Scientist: The target is a DUF4375 domain-containing protein from Planctomycetia.

Target sequence: MAYWDGSPAGNDYAFVHVGVYVSRIQQQMFEDIENVIEKSYPEQSVIASLQCIRLLASEFSQGVSGSFRKKQFQQAKDKFYEWYEKVHTKIPSKYREDVLKSAEVEFERFEQDVLKINKGE

Starting minibinder sequence: SADLRRLKRLVRKFLKSLPELLSEENVNGLVALAFKVAEKNGIDSDKFSDDAKDEIEEVVKQVVREHN

The two are predicted to dock like this:
């Protein structure tokens, strides 16, 4: 076990544990979206979950697995739109557009900041 | 690639020195840690292809599997 500085995750043990949180958020996110699609429930946690992962990536130099980068991120986007298509009329009309707009902003930020996918690069 | 082969060797050696962290739930964090090993050893892993990064991830998974 080794330190490289005195920051909260400046050691091997804490750094690896932040990676566990990323994995757990990923798992919970998919379990939740499947459940709310099945039940036609007009709330979901996918976008907040992606934002948490992005914060952990930026603050603790964490990343996502190769399978998440290549497949599961797109699956999360697809599941979000599947959910929205099924239930959007149940979302209060004053928030409906913002729910979609904020989701698309987070998808773009995640692609840029976590996945490092930029057309101009 | 010489850098990729060198990093694989460094990662295997480094992870075997951390047996208490070699569990399946830690794989994502161990992969991130492997790329910190690259940084500390002057290996520019940002230049690695997706396939090369996958090979590093597979080394991590292999070490974890062999430990358990």
């Amino acid at each position: 076990m080794a330190y490289w500085d005195g920051s909260p995750a400046g050691n091997d043990y804490a750094f690896v544990h932040v990676g566990v949180y990323v994995s757990r958020i990923q798992q919970q996110m998919f379990e939740d979206i499947e459940n709310v699609i099945e039940k036609s429930y007009p709330e979901q946690s996918v976008i907040a979950s992606l934002q948490c992962i992005r914060l952990l990536a930026s603050e603790f130099s964490q990343g996502v697995s190769g399978s998440f980068r290549k497949k599961q991120f797109q699956q999360a986007k697809d599941k979000f739109y599947e959910w929205y298509e099924k239930v959007h009329t149940k979302i209060p009309s004053k928030y409906r557009e913002d729910v979609l707009k904020s989701a698309e902003v987070e998808f773009e930020r995640f692609e840029q900041d976590v996945l490092k996918i930029n057309k101009g690069e | 690639s010489a850098d990729l082969r060198r990093l694989k060797r460094l990662v295997r050696k480094f992870l075997k020195s951390l047996p208490e962290l070699l569990s399946e739930e830690n794989v994502n964090g161990l992969v991130a840690l492997a790329f910190k090993v690259a940084e500390k050893n002057g290996i520019d892993s940002d230049k690695f292809s997706d396939d090369a990064k996958d090979e590093i991830e597979e080394v991590v998974k292999q070490v974890v599997r062999e430990h358990n």

Every structure and binding outcome here is computed, and none is measured.

The first round is Ala52→Glu in the binder's third helix, where alanine has no steady contact with the target. Is this predicted to mature affinity?

Colleague: No, predicted affinity stays flat. Glutamate finds no steady partner either, which probably explains the indifference. The starting design remains our reference, the best so far.

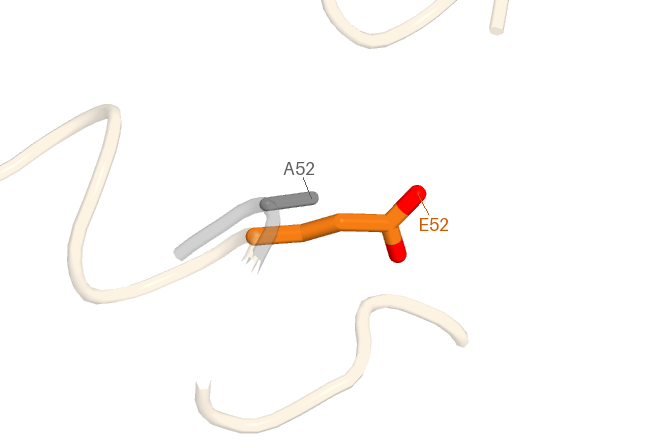
Ala52→Glu, with the old side chain gray and the new one orange; target residues, blue in these close-ups, are too distant to appear here. Only one of the repeated predictions is pictured each time, with dashes for its possible hydrogen bonds; the text counts only contacts that most of the models share.

Scientist: Glu20→Ala changes a binder loop residue with no lasting target contact. Keep or toss, going by predicted binding?

Colleague: Either, so the reference stays. Alanine also makes no steady contact, and although binder Leu18 loses its packing against target Asp12, there is no clear cost.

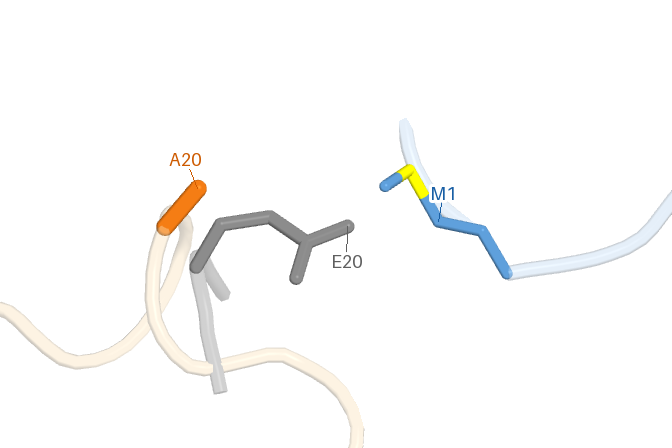
Glu20→Ala, shown with target Met1.

Scientist: Binder Leu18, in the same loop, rests against target Asp12. Is Leu18→Phe predicted to improve on the reference?

Colleague: No, it is a step backward. The variant cannot be placed reliably on the target, so its contacts are unknown. A rigid ring may fit this spot less well than leucine.

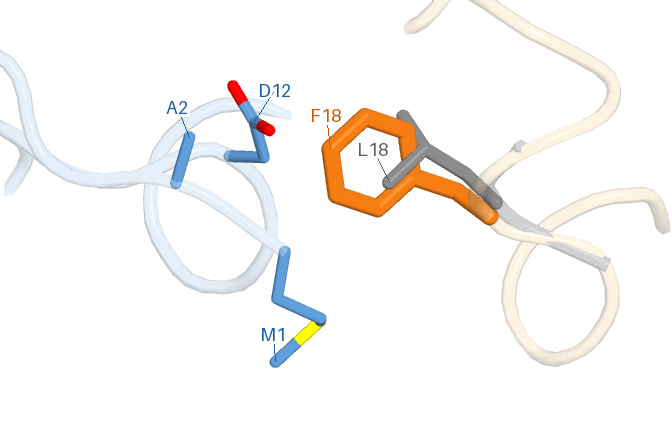
Leu18→Phe laid onto the earlier design's pose, with target Met1, Ala2 and Asp12.

Scientist: Asn26, in the binder's second helix, lies against target Val16. Tag the prediction for Asn26→Met: better, worse or tie.

Colleague: Worse, by a wide margin, and the binding geometry becomes uncertain. Methionine would seem a reasonable neighbour for valine, so the old contact does not explain the loss.

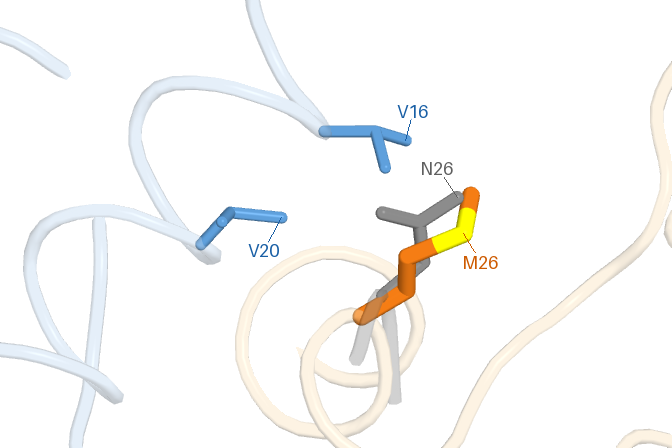
Asn26→Met, with target Val16 and Val20.

Scientist: Asp50, in the binder's third helix, forms a salt bridge with target Arg69. What binding outcome is expected for Asp50→Lys?

Colleague: Likely severely impaired relative to the reference, with no dependable placement. Reversing the charge presumably replaces an attraction with repulsion from target Arg69 and neighbouring Lys70.

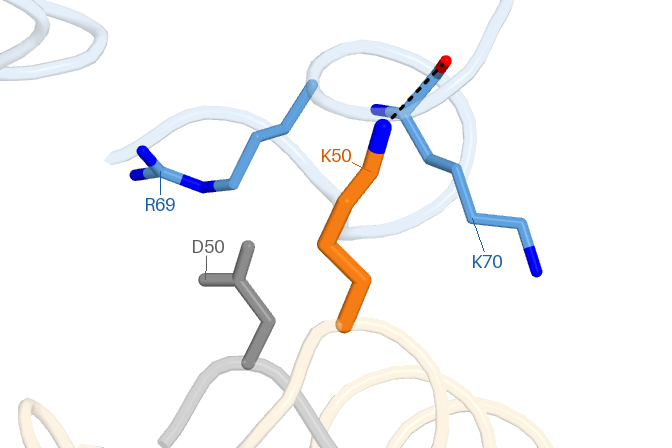
Asp50→Lys, with target Arg69 and Lys70.

Scientist: Gly29, in the binder's second helix, just grazes target Phe15, Val16, Gly19 and Gln62. Does Gly29→Gln tighten or loosen the modelled complex?

Colleague: It loosens it greatly, and no trustworthy arrangement emerges. Having no side chain probably lets glycine bring this helix close to the target, leaving little room for glutamine.

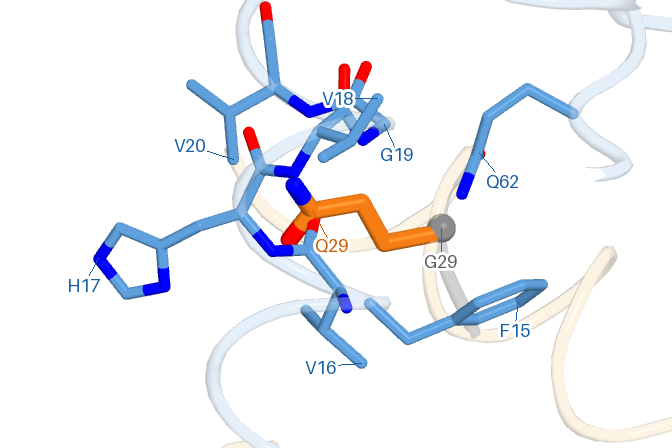
Gly29→Gln superimposed on the earlier design's pose, with target residues including Phe15, Val16, Gly19 and Gln62.

Scientist: Would Gly29→His, at that same lightly touching position, count as affinity maturation?

Colleague: No, it sharply erodes predicted affinity. Again the binder has no reliable placement, consistent with a space too shallow for the added ring.

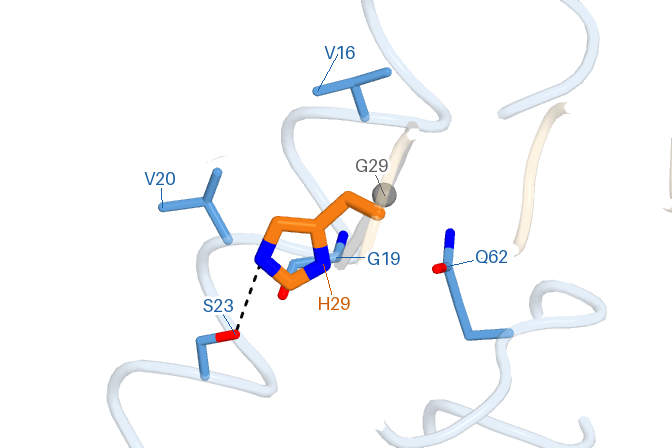
Gly29→His, with target Val16, Gly19, Val20, Ser23 and Gln62.

Scientist: Phe14, in the binder's first helix, only brushes target Asp12. Phe14→Lys: keep or toss?

Colleague: Keep; predicted binding improves, and this becomes the reference. Lys14 forms a salt bridge with target Asp12, while binder Leu21 trades its contact with that aspartate for one with target Val16. A positive charge probably suits this acidic spot better than an aromatic ring does.

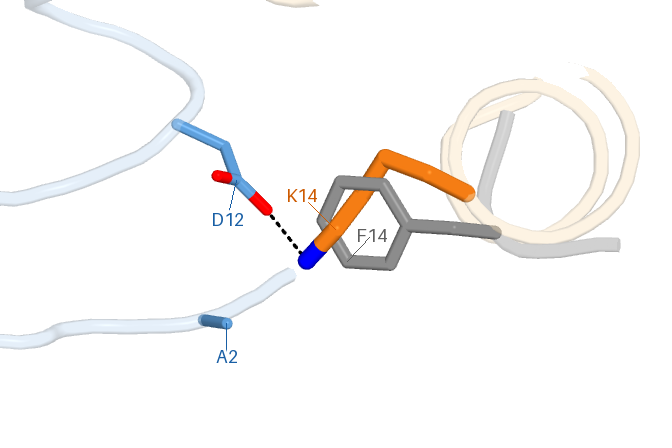
Phe14→Lys, with target Ala2 and Asp12.

Scientist: Binder loop residue Leu21 now sits against target Tyr13 and Val16. Is Leu21→Gly a predicted improvement?

Colleague: No, a step backward. Glycine holds neither contact, and binder Leu18 loses touch with target Met1, although binder Asp46 gains contact with target Lys116. Lost hydrophobic packing and a floppier loop are plausible causes.

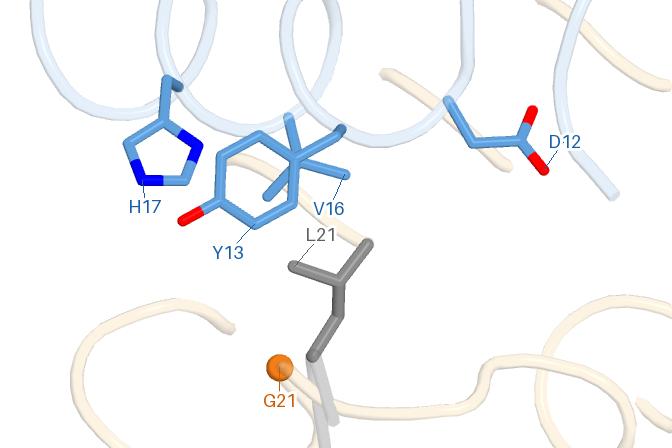
Leu21→Gly, with target Asp12, Tyr13, Val16 and His17.

Scientist: Back to binder Asn26, beside target Val16. Is Asn26→Tyr predicted to be better, worse or a tie?

Colleague: A tie, so asparagine stays. Tyrosine keeps target Val16 and also reaches His17 and Val20, without evident benefit. Since this large ring is tolerated, size alone is unlikely to explain the methionine result.

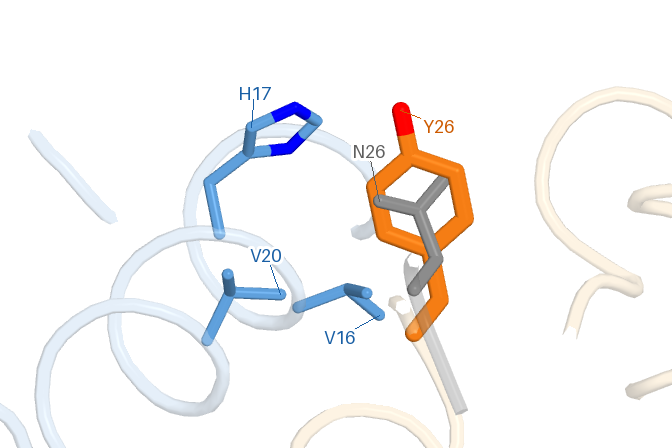
Asn26→Tyr, with target Val16, His17 and Val20.

Scientist: Val31, in the binder's second helix, contacts target Gly66. Give me the expected outcome of Val31→Ser.

Colleague: Likely comparable to the reference, which stands. Serine gives up the contact, and binder Leu21 picks up target Met1. The valine's packing seems to contribute little.

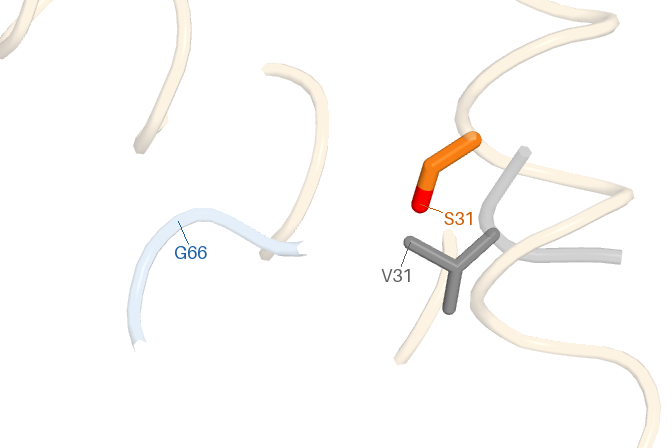
Val31→Ser, with target Gly66.

Scientist: Next door, binder Ala32 makes glancing contact with target Phe15, Gly19 and Gln62. Does Ala32→Phe tighten or loosen the complex?

Colleague: It tightens the modelled complex and joins Lys14 in the reference. The ring nestles among target Phe15, Val18, Gly19 and Val22 on one helical stretch, and Phe60, Gly63 and Val64 on another. It probably fills a hydrophobic pocket that alanine leaves mostly empty, with the target's glycines making room.

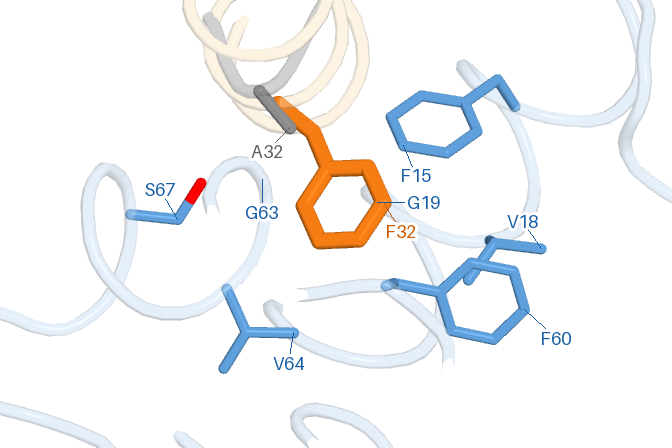
Ala32→Phe, with target Phe15, Val18, Gly19, Phe60, Gly63, Val64 and Ser67.

Scientist: In this reference, binder Leu18 touches target Met1 and Asp12. Would Leu18→Phe mature affinity on this background?

Colleague: No, it erodes predicted affinity again. Phenylalanine touches the same residues, so the contacts offer no explanation, but leucine is preferred on both backgrounds.

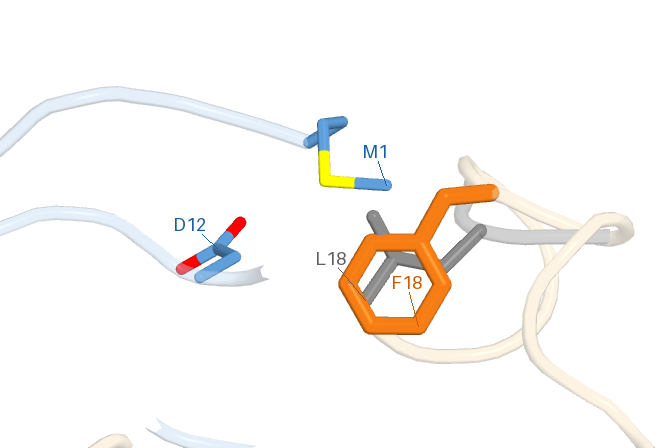
Leu18→Phe, with target Met1 and Asp12.

Scientist: Ile43, in the loop after the binder's second helix, skims target Gln62. Keep or toss Ile43→Met?

Colleague: Either; predicted binding is about the same, and isoleucine stays. Methionine meets that glutamine just as lightly, suggesting a peripheral position.

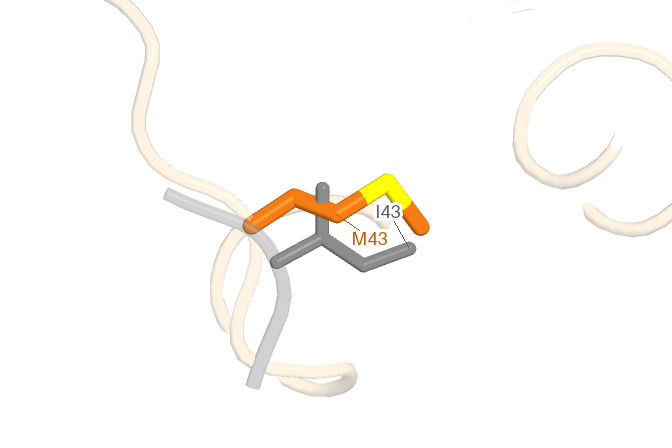
Ile43→Met, with no target residue near enough to draw.

Scientist: In that loop, binder Asp46 hydrogen-bonds to target Ser65 and leans on Lys116. Is Asp46→Tyr predicted to improve on the reference?

Colleague: Yes, an improvement, and it is carried forward. Tyr46 lies against target Gln62, Ser65 and Lys116 and hydrogen-bonds to the Gln62 backbone. Binder Glu39 also gains a hydrogen bond to target Ser61. Tyrosine probably helps by covering more surface while still offering a polar group.

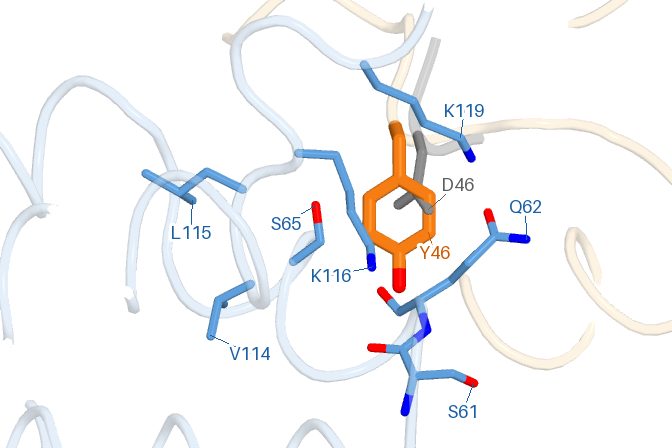
Asp46→Tyr, with target residues including Ser61, Gln62, Ser65 and Lys116.

Scientist: Binder Gly29 now lightly touches target Val16, Gly19 and Val20. How would you tag the prediction for Gly29→Asn: better, worse or tie?

Colleague: Far worse. Asparagine presses against target Gly19 and Val20, with hydrogen bonds to the Val20 backbone and to Ser23. However, binder Asn26, Asn28 and Leu33 lose their respective contacts with target Val16, Ser23 and Asp12. Even this modest side chain may wedge the helices apart, costing more than its own bonds repay.

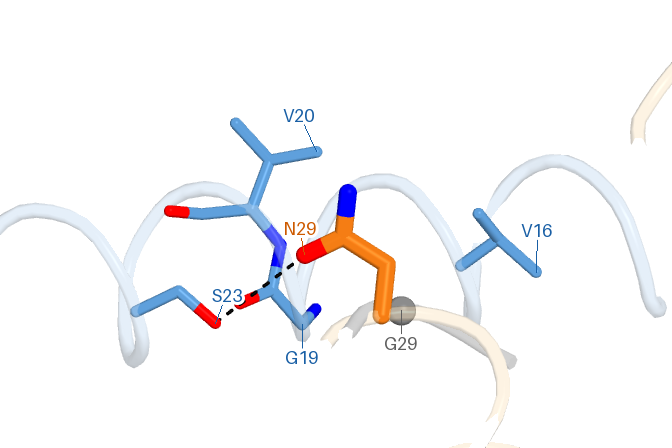
Gly29→Asn, with target Val16, Gly19, Val20 and Ser23.

Scientist: Glu39, in the binder's second helix, has that hydrogen bond to target Ser61 and also contacts Gln62. What is expected of Glu39→Asn?

Colleague: Likely comparable binding, so the reference is unchanged. The shorter asparagine keeps the contact with target Gln62 but drops the hydrogen bond, which appears dispensable.

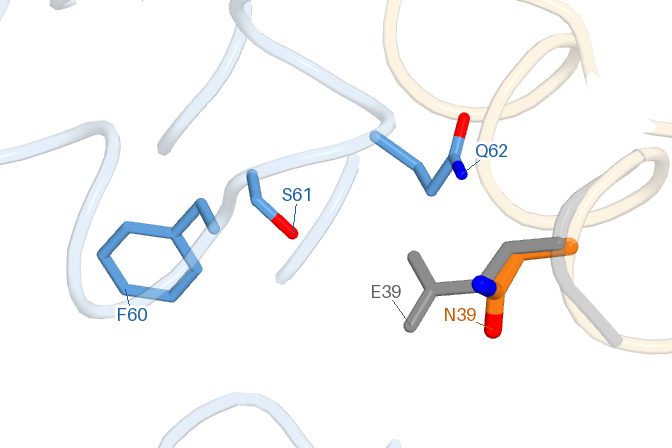
Glu39→Asn, with target Phe60, Ser61 and Gln62.

Scientist: Binder Lys40, on the same helix, rests on Trp4 in a target loop. Does Lys40→Gln tighten or loosen the modelled complex?

Colleague: It tightens it, giving a new reference. Glutamine only grazes the tryptophan, so the contacts do not account for the gain. Removing a positive charge might help, but that is conjecture.

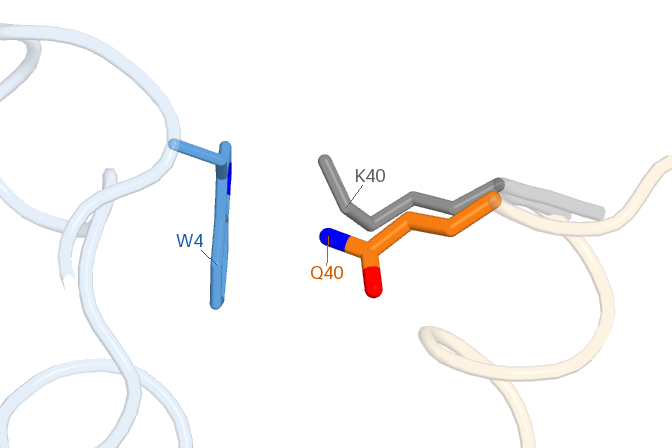
Lys40→Gln, with target Trp4.

Scientist: One helical turn back, binder Lys36 lies against target Trp4 and Phe15. Would Lys36→Val be an affinity-maturing mutation?

Colleague: No, predicted affinity falls steeply. Valine keeps target Phe15 but misses Trp4. Binder Leu18, Glu20 and Leu21 all lose target Met1, although binder Lys14 gains packing against target Asp12. Lysine's long hydrocarbon stem probably spans both aromatic rings, whereas valine is short and, being branched near the backbone, less suited to a helix.

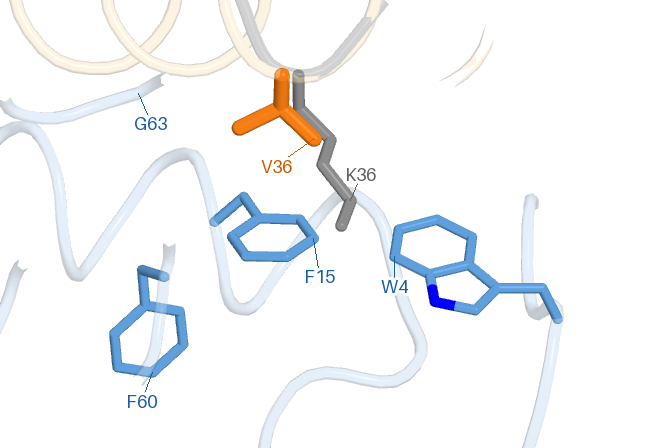
Lys36→Val, with target Trp4, Phe15, Phe60 and Gly63.

Scientist: Which design comes out best overall?

Colleague: The one carrying Phe14→Lys/Ala32→Phe/Lys40→Gln/Asp46→Tyr. It is predicted to bind far better than the start, and its interface is modelled with confidence.

Its sequence is: SADLRRLKRLVRKKLKSLPELLSEENVNGLVFLAFKVAEQNGIDSYKFSDDAKDEIEEVVKQVVREHN

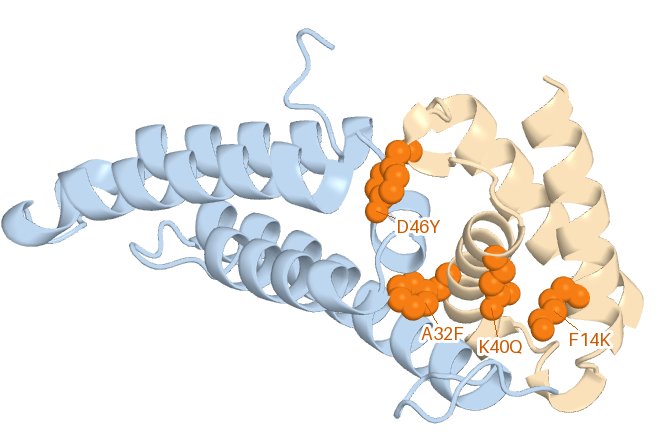
The whole final complex, with the target pale blue, the binder pale orange and the side chains that differ from the start as orange spheres.

Scientist: So what does this target want from a binder?

Colleague: The predictions favor a second helix that fits closely against the target. Binder position 32 does well with phenylalanine in the hydrophobic pocket around target Phe15, Val18, Phe60 and Val64, while binder position 29 does best as glycine. Binder Leu33 and the long Lys36 side chain cover target Trp4 and Phe15, and glutamine is preferred to lysine at binder position 40, for unclear reasons.

Around that core, they favor complementary charges: binder Lys14 against target Asp12, and an acidic third helix against target Arg69, Lys70 and Lys71. In the final model, binder Asp54 and Glu57 supply the salt bridges there, while Asp50 hydrogen-bonds to the target backbone. In the binder's loops, the preference is for leucines at 18 and 21, and for a tyrosine at 46 that can both pack and hydrogen-bond near target Gln62.

The binder changes to avoid are added bulk at 29, lysine at 50, valine at 36, methionine at 26, phenylalanine at 18 and glycine at 21. The substitutions tried at 20, 31, 39, 43 and 52 make little difference. Extra contacts alone do not ensure better predicted binding: they seem to pay when the side chain suits the local space and chemistry and leaves the surrounding interface largely intact.